# Antibody side chains against a Streptomyces DUF4262 domain-containing protein

Target sequence: MVTVPPDEEGPGFAYTVGLWHSFRTPEVAMFGLDIHVMRTCLNTLGQRAAQGRTLSDGQRCTDVIAHHSLALKAVDPRWHRTFFGSAISFYRRPPFPVLEAVWPDREGHYLWQDESGHSYRKSQPWLWLEPAEHPVGVWTTPL

Starting Fv, with heavy chain (HC) and light chain (LC) each numbered sequentially: VH: EVQLQESGPSLVKPSQTLSLTCSVTGDSITSDSWSWIRKFPGNKLEYMGYIAFNGRAKYHPSLKSRISITRDTSKNQHYLQLSSVTTEDTATYYCANRYAEYWGEGTLVTVSA VL: DIVLTQSPATLSVTPGDSVSLSCRASQSIDFFLHWYQQKSHESPRLLIKYGIQLMSGIPSRFSGSGSGTDFTLSINSVETEDFGMYFCQQTWSPPYTFGGGTKLEIK

Backbone model:
């Protein structure tokens, strides 16, 4: 488990390293919540994968966060060097599959829904879009 | 589960505009970018273009003068219009997401007098 | 435009044979090469993403290799349900392009 705390450049995030190696299920990444909450969510998803519940793009995962589902979205590997350095070091060979677990706002609305709030939308990147097509903002600003 | 379904006429006359609809269920079309791909007789595939999550479209350069990809987010549909068609536009038309991970069933469109 | 050249155009085999299908790109596309199977009267099905990643539900007799310009799809011990068309696609640079296909047919 890798965790990156929030800083002036953006919200914190966490991701797994080893699920693809051990269980042939994608790694999972999560953004924008408290680091301990994200660690718990990713450990829950990892345990489900280890028990044979395959994680895949397009799934909605219930009973990981209270009252809402996580939406799983396949990460475009153009983002790997930006966020997943420890996974690159571990696998050494491209590409390894990653899913982003996207959490909805308090009313259950996701990033892409018109009803979702403005501050909520900044909490998470759209890693299933390549960097050139991503909404302009904190995630696309040059470092 | 994301599902895609094409609809539209199966026969179009030369010089007319081909118009197709892709209906998407299982996710909002604002969550991704969506594409049109066609397969010619003889099994040649062509990626025609896509419409991005924000409504901006990009097209294959050879089609740019006669193609339009649009959407209606309230109906969760995206659309293909191809103007000034000829018999060389006869193909099976598929809608898909941007990188063609999910495909519709395809619809054969014949351009004939 | 990036041209993908698939060879051979047709491959005739007996069930149980092992085969390799080639896809060559006109310039480096790193690992952004994907393999599809299309059987008669069906939509294309994604078999392998990014050169090597076998999709969930695809039999393990399918595998992919290569990077840069030269890519191979391998089928170990072809089964009768494997006959059909195979296409490669690049998503490195727009316009995204497909190869001309390889028809896998029974001998």
């Amino acid at each position: 488990m890798v965790t990156v705390p929030p800083d002036e450049e953006g919200p914190g995030f966490a991701y797994t390293v080893g699920l693809w190696h051990s269980f042939r299920t994608p790694e999972v990444a999560m953004f924008g919540l408290d680091i301990h909450v994200m660690r718990t969510c990713l450990n829950t998803l990892g345990q489900r994968a280890a028990q044979g519940r395959t994680l895949s793009d397009g799934q909605r995962c219930t009973d990981v966060i209270a009252h809402h589902s996580l939406a799983l979205k396949a990460v475009d590997p153009r983002w790997h060097r930006t966020f997943f350095g420890s996974a690159i070091s571990f696998y050494r060979r491209p590409p390894f599959p990653v899913l982003e677990a996207v959490w909805p706002d308090r009313e259950g609305h996701y990033l892409w829904q018109d009803e979702s709030g403005h501050s909520y939308r900044k909490s998470q990147p759209w890693l299933w879009l390549e960097p050139a097509e991503h909404p302009v903002g904190v995630w696309t600003t040059p470092l | 589960e994301v599902q895609l379904q094409e609809s539209g006429p199966s026969l179009v006359k030369p010089s007319q505009t081909l118009s197709l609809t892709c209906s998407v269920t299982g996710d909002s079309i604002t969550s991704d970018s969506w594409s049109w791909i066609r397969k010619f007789p003889g099994n040649k595939l062509e990626y025609m273009g896509y419409i991005a999550f924000n409504g901006r479209a990009k097209y294959h350069p050879s089609l740019k003068s006669r193609i339009s990809i649009t959407r209606d987010t309230s109906k969760n549909q995206h659309y293909l219009q191809l103007s000034s068609v000829t018999t060389e536009d006869t193909a099976t038309y598929y809608c898909a997401n941007r990188y063609a991970e999910y495909w519709g069933e395809g619809t054969l469109v014949t351009v004939s007098a | 435009d990036i041209v993908l050249t698939q060879s051979p155009a047709t491959l005739s085999v007996t069930p149980g044979d092992s085969v390799s299908l080639s896809c060559r790109a006109s310039q480096s596309i790193d690992f952004f090469l994907h393999w599809y199977q299309q059987k008669s009267h069906e939509s294309p099905r994604l078999l392998i993403k990014y050169g090597i990643q076998l999709m969930s539900g695809i039999p393990s007799r399918f595998s992919g290799s290569g990077s840069g310009t030269d890519f191979t799809l391998s089928i170990n011990s072809v089964e009768t349900e494997d006959f059909g068309m195979y296409f490669c696609q690049q998503t490195w640079s727009p316009p995204y392009t497909f190869g001309g296909g390889t028809k896998l047919e029974i001998k």

All structures and binding outcomes here were computed rather than measured.

## HC S31Q and LC Y50E

HC Ser31 touched the target's Trp112 and hydrogen-bonded to Lys73 and the Trp128 backbone, while LC Tyr50 lay against Pro77 and Pro95. Together the changes gave a far worse predicted binder, with no reliable placement on the target. Glutamine may have been too long, or glutamate ill suited to the nonpolar prolines.

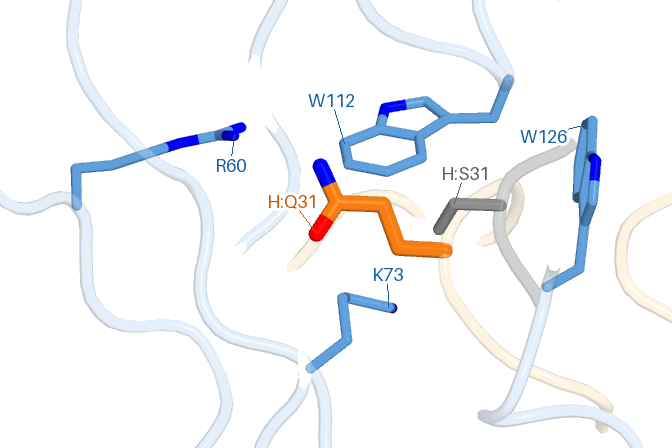
HC S31Q near target Lys73, Trp112 and Trp126, with the old side chain gray, the new one orange and target residues blue. Only one of the repeated predictions is pictured each time, with dashes for its possible hydrogen bonds; the description keeps to bonds found in a majority of the models.

## HC D27F, T30W, F53M and LC Q53W

HC Asp27 formed salt bridges with target Arg60 and Lys73, HC Thr30 bonded to the Trp112 backbone, and HC Phe53 covered Trp126, Leu129 and Pro135. LC Gln53 touched Pro95 and Pro97.

In this mutant, predicted binding was weaker than in the baseline, the best design so far. The antibody shifted, and HC Phe27 and Met53 found no lasting partners. The tryptophans packed against the target, but apparently could not replace the lost interactions.

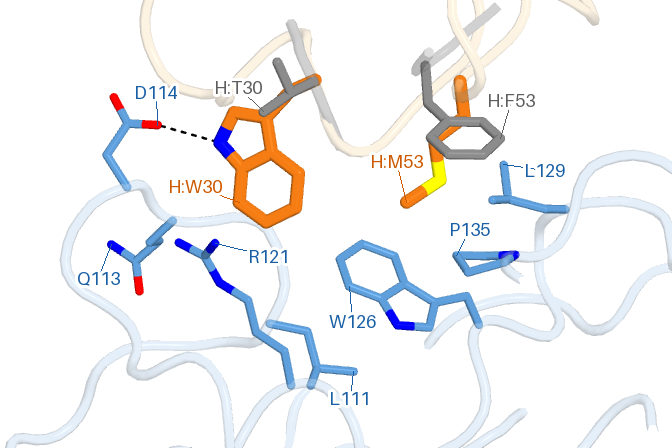
HC F53M and T30W near target Gln113, Trp126, Leu129 and Pro135, with the old binder laid onto the new pose.

## LC F32Y and Q53I

LC Phe32 rested on target Pro77 and Arg78, and LC Gln53 hydrogen-bonded to the Pro95 backbone. Predicted binding improved, and this mutant became the baseline. LC Tyr32 kept only Arg78, while LC Ile53 packed against Trp20, Pro95, Phe96 and Pro97. A hydrocarbon side chain plausibly suited these rings better than an amide, although neither change was tested alone.

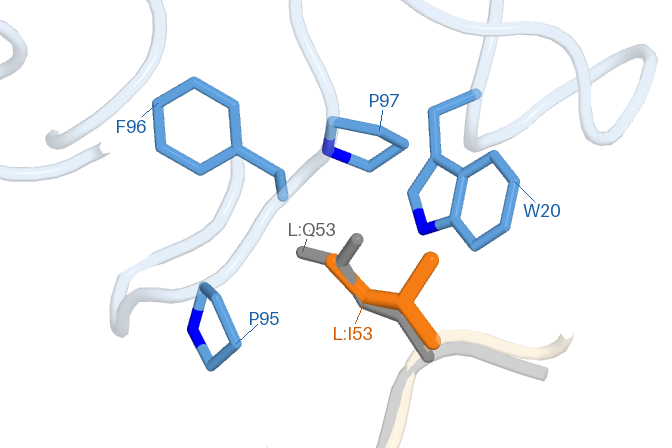
LC Q53I among target Trp20, Pro95, Phe96 and Pro97.

## HC S33N and Y99R

HC Ser33 had no steady partner, and HC Tyr99 hydrogen-bonded to target Glu130. The pair raised predicted affinity and was carried forward. HC Asn33 grazed Leu129 and Glu133, HC Arg99 bonded to the Trp128 backbone, and LC Tyr96 regained a bond to Glu130. Added positive charge may have suited this acidic neighborhood.

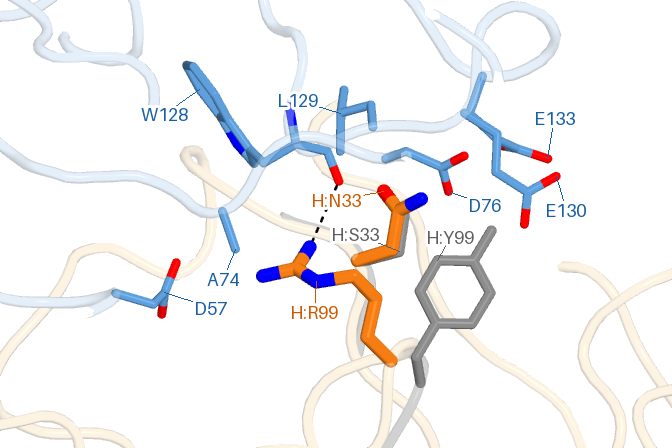
HC Y99R and S33N near target Asp76, Trp128, Glu130 and Glu133.

## HC R99K and LC I52T

HC Arg99 bonded to the target's Trp128 backbone, and LC Ile52 sat on Pro95. Computed binding was essentially unaltered, so the baseline stayed. HC Lys99 kept the backbone bond and added a salt bridge to Asp76, while LC Thr52 only brushed Pro95. Either positive side chain seemed acceptable at HC 99.

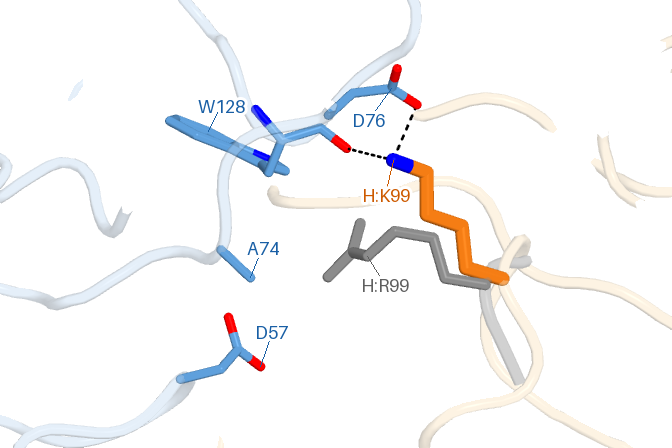
HC R99K near target Asp57, Ala74, Asp76 and Trp128.

## HC D27Y, T30Y, F53R and LC I53V

HC Asp27 paired with target Arg60 and Lys73, HC Thr30 bonded to Trp112, and HC Phe53 and LC Ile53 each covered a nonpolar patch. The predicted effect was strongly unfavorable, leaving no trustworthy model of the complex. Removing salt bridges while placing a charge against Trp126 and Leu129 was a plausible cause.

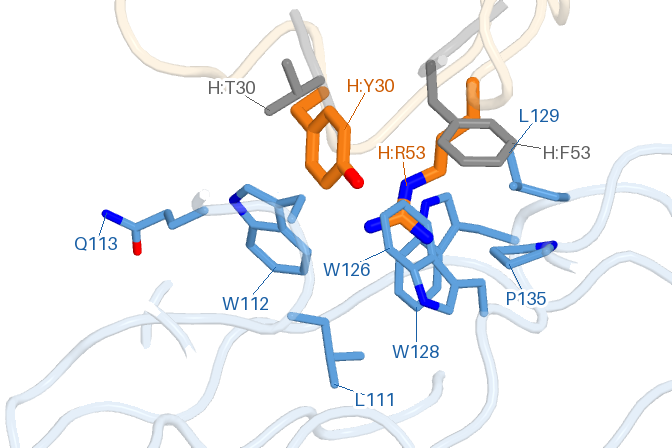
HC F53R and T30Y near target Trp112, Trp126 and Leu129, with the mutant laid onto the earlier pose.

## HC D32T and LC I52L

HC Asp32 skimmed target Trp128 and Leu129, and LC Ile52 contacted Pro95. The pair gave no real change in predicted binding and was not kept. Both replacements made the same contacts as before, suggesting tolerant positions.

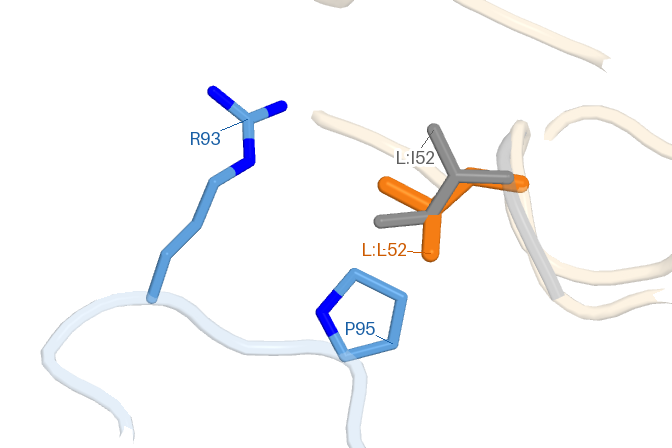
LC I52L beside target Arg93 and Pro95.

## HC S28F and LC I53K

HC Ser28 lightly touched target Trp112, while LC Ile53 filled the patch around Phe96. In this mutant, the modelled association was weaker than in the baseline. HC Phe28 packed against Trp112 and Gln113, but LC Lys53 retained only Pro97. Lost nonpolar packing probably outweighed the gain.

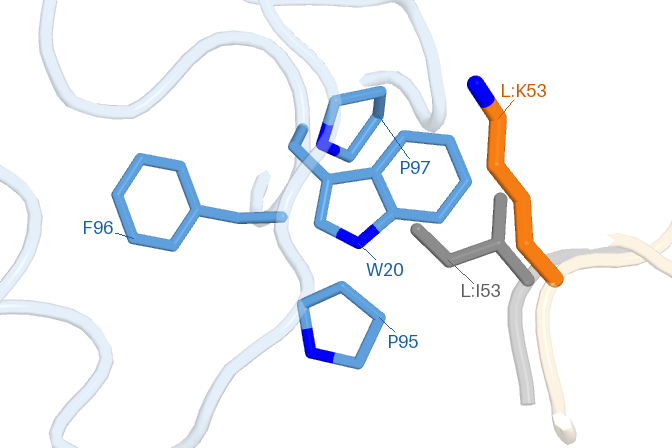
LC I53K near target Trp20, Pro95, Phe96 and Pro97.

## HC F53Y and LC I52T, T91S, W92H

HC Phe53 covered target Trp126, Leu129 and Pro135, and LC Ile52 touched Pro95. LC Thr91 and Trp92 held Arg78 through their backbones.

Predicted binding improved, making this the new baseline. HC Tyr53 kept the same partners, LC Thr52 met Pro94, and both backbone bonds to Arg78 survived. HC Asn33 gained a hydrogen bond to Glu133, but so had two neutral mutants, so the contacts did not clearly explain the improvement.

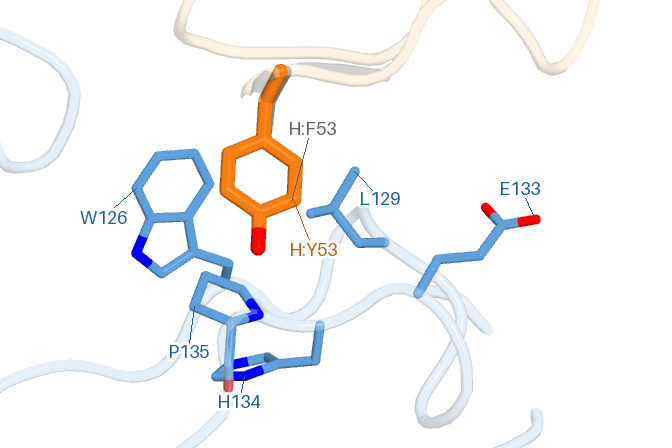
HC F53Y near target Trp126, Leu129 and Pro135.

## HC S31G and LC Y32F

HC Ser31 touched target Trp112 and made a backbone bond to Trp128, while LC Tyr32 lay on Arg78. These changes held predicted affinity near the baseline and were set aside. HC Gly31 preserved the backbone bond, and LC Phe32 contacted both Pro77 and Arg78. Neither hydroxyl appeared essential.

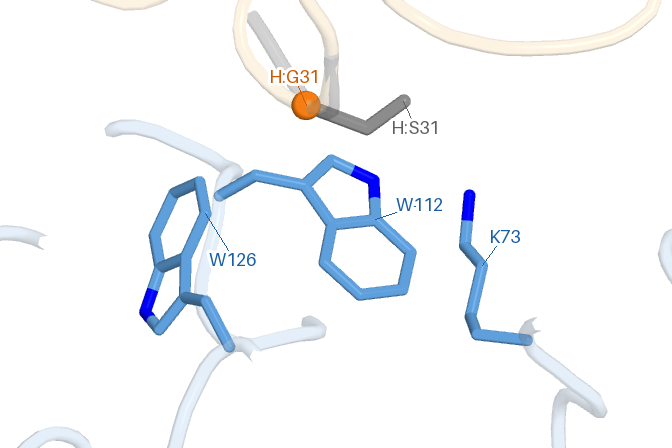
HC S31G near target Lys73, Trp112 and Trp126.

## LC F31L and Y50K

LC Phe31 and Tyr50 both lay against target Pro77 and Pro95. Computed binding was far weaker, with no dependable docking arrangement. Aromatic faces pack well on proline rings, and this mutant removed two. Both charges tried at LC 50 had now accompanied large losses, though each came with another change.

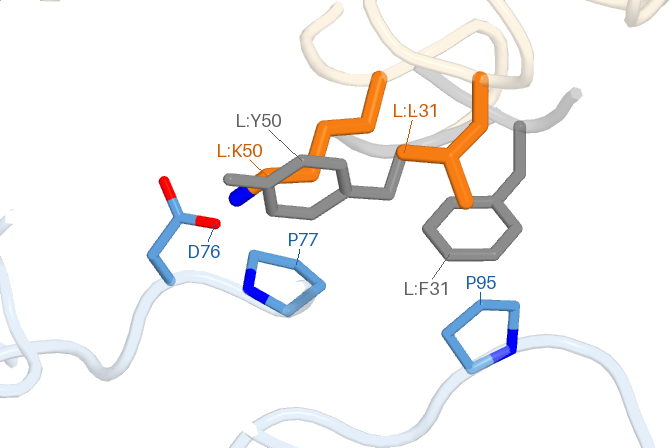
LC Y50K and F31L near target Asp76, Pro77 and Pro95.

## HC N33F and R98K

HC Asn33 hydrogen-bonded to target Glu133, and HC Arg98 formed a salt bridge with it. The predicted effect was unfavorable. HC Phe33 packed against Leu129 and Glu133, while HC Lys98 paired with Glu130 and Glu133. Since charge pairing survived, crowding a carboxylate with a nonpolar ring was the likelier fault.

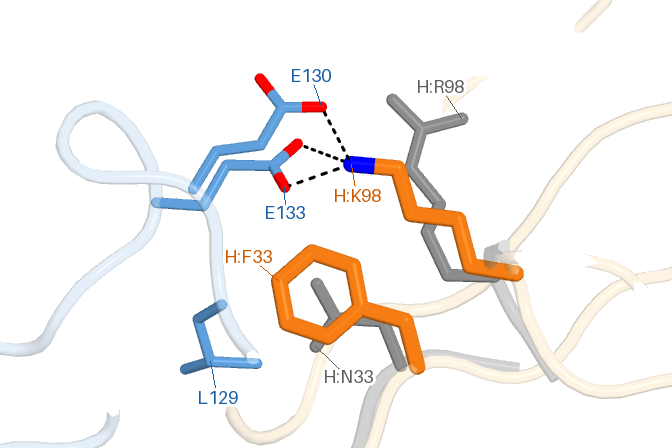
HC N33F and R98K near target Leu129, Glu130 and Glu133.

## HC D27A, S28T, Y53V and LC I53M

HC Asp27 paired with target Arg60 and Lys73, HC Ser28 grazed Trp112, and HC Tyr53 and LC Ile53 covered their nonpolar patches. The result was a worse predicted binder. HC Ala27 lost both salt bridges and LC Met53 lost Trp20, although HC Thr28 packed against Trp112 and HC Val53 kept its partners. The missing charge was one likely cost, as valine's smaller surface may also have been.

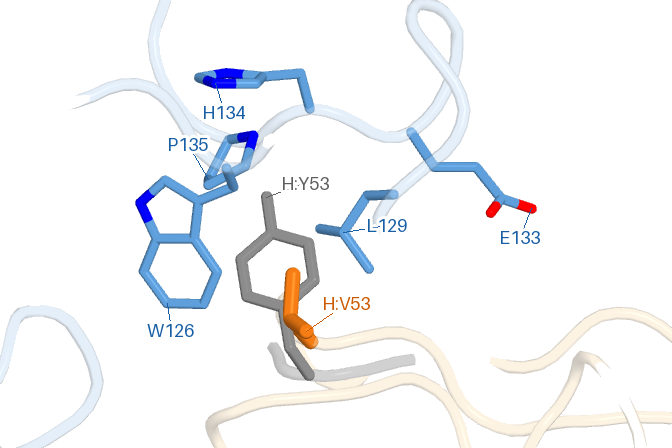
HC Y53V near target Trp126, Leu129 and Pro135.

## HC Y53F and R99P

HC Tyr53 covered target Trp126, Leu129 and Pro135, and in this baseline HC Arg99 bonded to the Ala74 backbone. The mutant was predicted to bind more weakly. HC Phe53 retained its contacts, but HC Pro99 made none consistently, and HC Arg98 swung from Glu133 to Asp57, close to the like-charged Lys73. Proline may have distorted the loop.

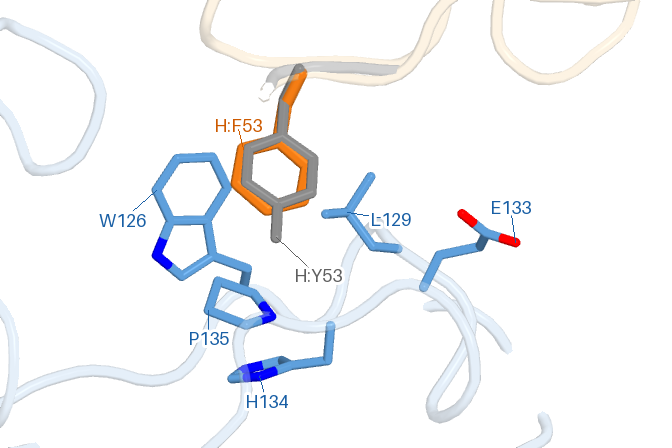
HC Y53F near target Trp126, Leu129 and Pro135.

## HC S31L and LC Y32K

HC Ser31 sat against target Trp112, and LC Tyr32 against Arg78. Predicted binding worsened sharply, and the antibody could not be placed with confidence. Leucine may have crowded a site that accepted serine and glycine, while lysine may have been repelled by Arg78.

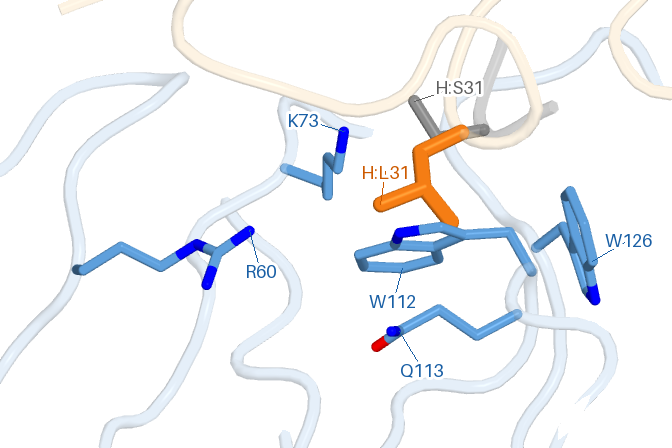
HC S31L near target Lys73, Trp112 and Trp126, with the mutant laid onto the earlier pose.

## HC S28E and LC I53V

HC Ser28 made slight contact with target Trp112, and LC Ile53 touched Trp20, Pro95, Phe96 and Pro97. The pair left predicted affinity about level and was not adopted. HC Glu28 hydrogen-bonded to Trp112 and Gln113, while LC Val53 lost only Phe96. The effects may have been small or offsetting.

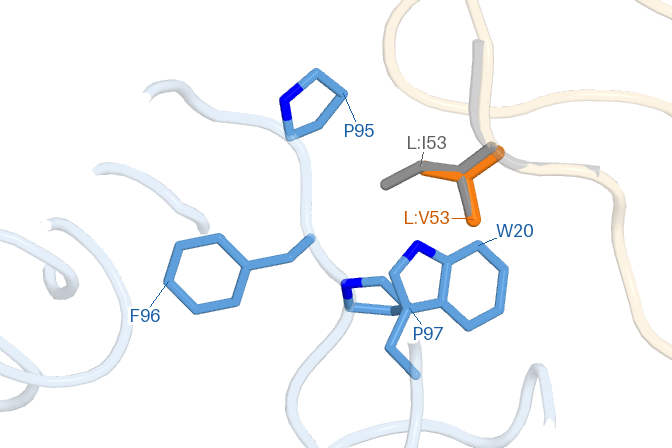
LC I53V among target Trp20, Pro95, Phe96 and Pro97.

## What the target wanted

The best design carried HC S33N, F53Y and Y99R with LC F32Y, I52T, Q53I, T91S and W92H. It had a confidently modelled interface and was predicted to bind far better than the start.

Final sequence: VH: EVQLQESGPSLVKPSQTLSLTCSVTGDSITSDNWSWIRKFPGNKLEYMGYIAYNGRAKYHPSLKSRISITRDTSKNQHYLQLSSVTTEDTATYYCANRRAEYWGEGTLVTVSA VL: DIVLTQSPATLSVTPGDSVSLSCRASQSIDFYLHWYQQKSHESPRLLIKYGTILMSGIPSRFSGSGSGTDFTLSINSVETEDFGMYFCQQSHSPPYTFGGGTKLEIK

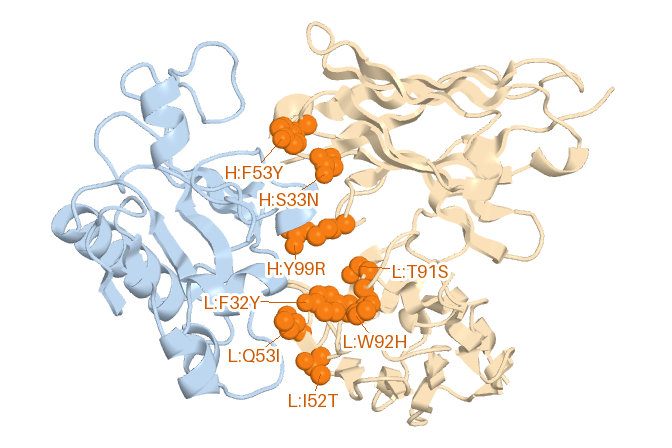
The final complex, with the target pale blue, the binder pale orange and changed side chains as orange spheres.

The predictions favored aromatic rings at LC 31 and 50 against the target's Pro77 and Pro95, at LC 32 against Arg78, and at HC 53 against Trp126, Leu129 and Pro135. Branched nonpolar side chains suited LC 53 beside Trp20 and Pro97. Polar partners completed the interface: HC Asp27 for Arg60 and Lys73, HC Asn33 and Arg98 for Glu133, a positive residue at HC 99, and the backbones of LC 91 and 92 for Arg78.

Predicted losses accompanied charges on the nonpolar patches, lysine at LC 32, removal of HC Asp27, enlargement of HC Ser31, phenylalanine at HC 33 and proline at HC 99. Because changes always came in groups, each of these preferences remained an inference.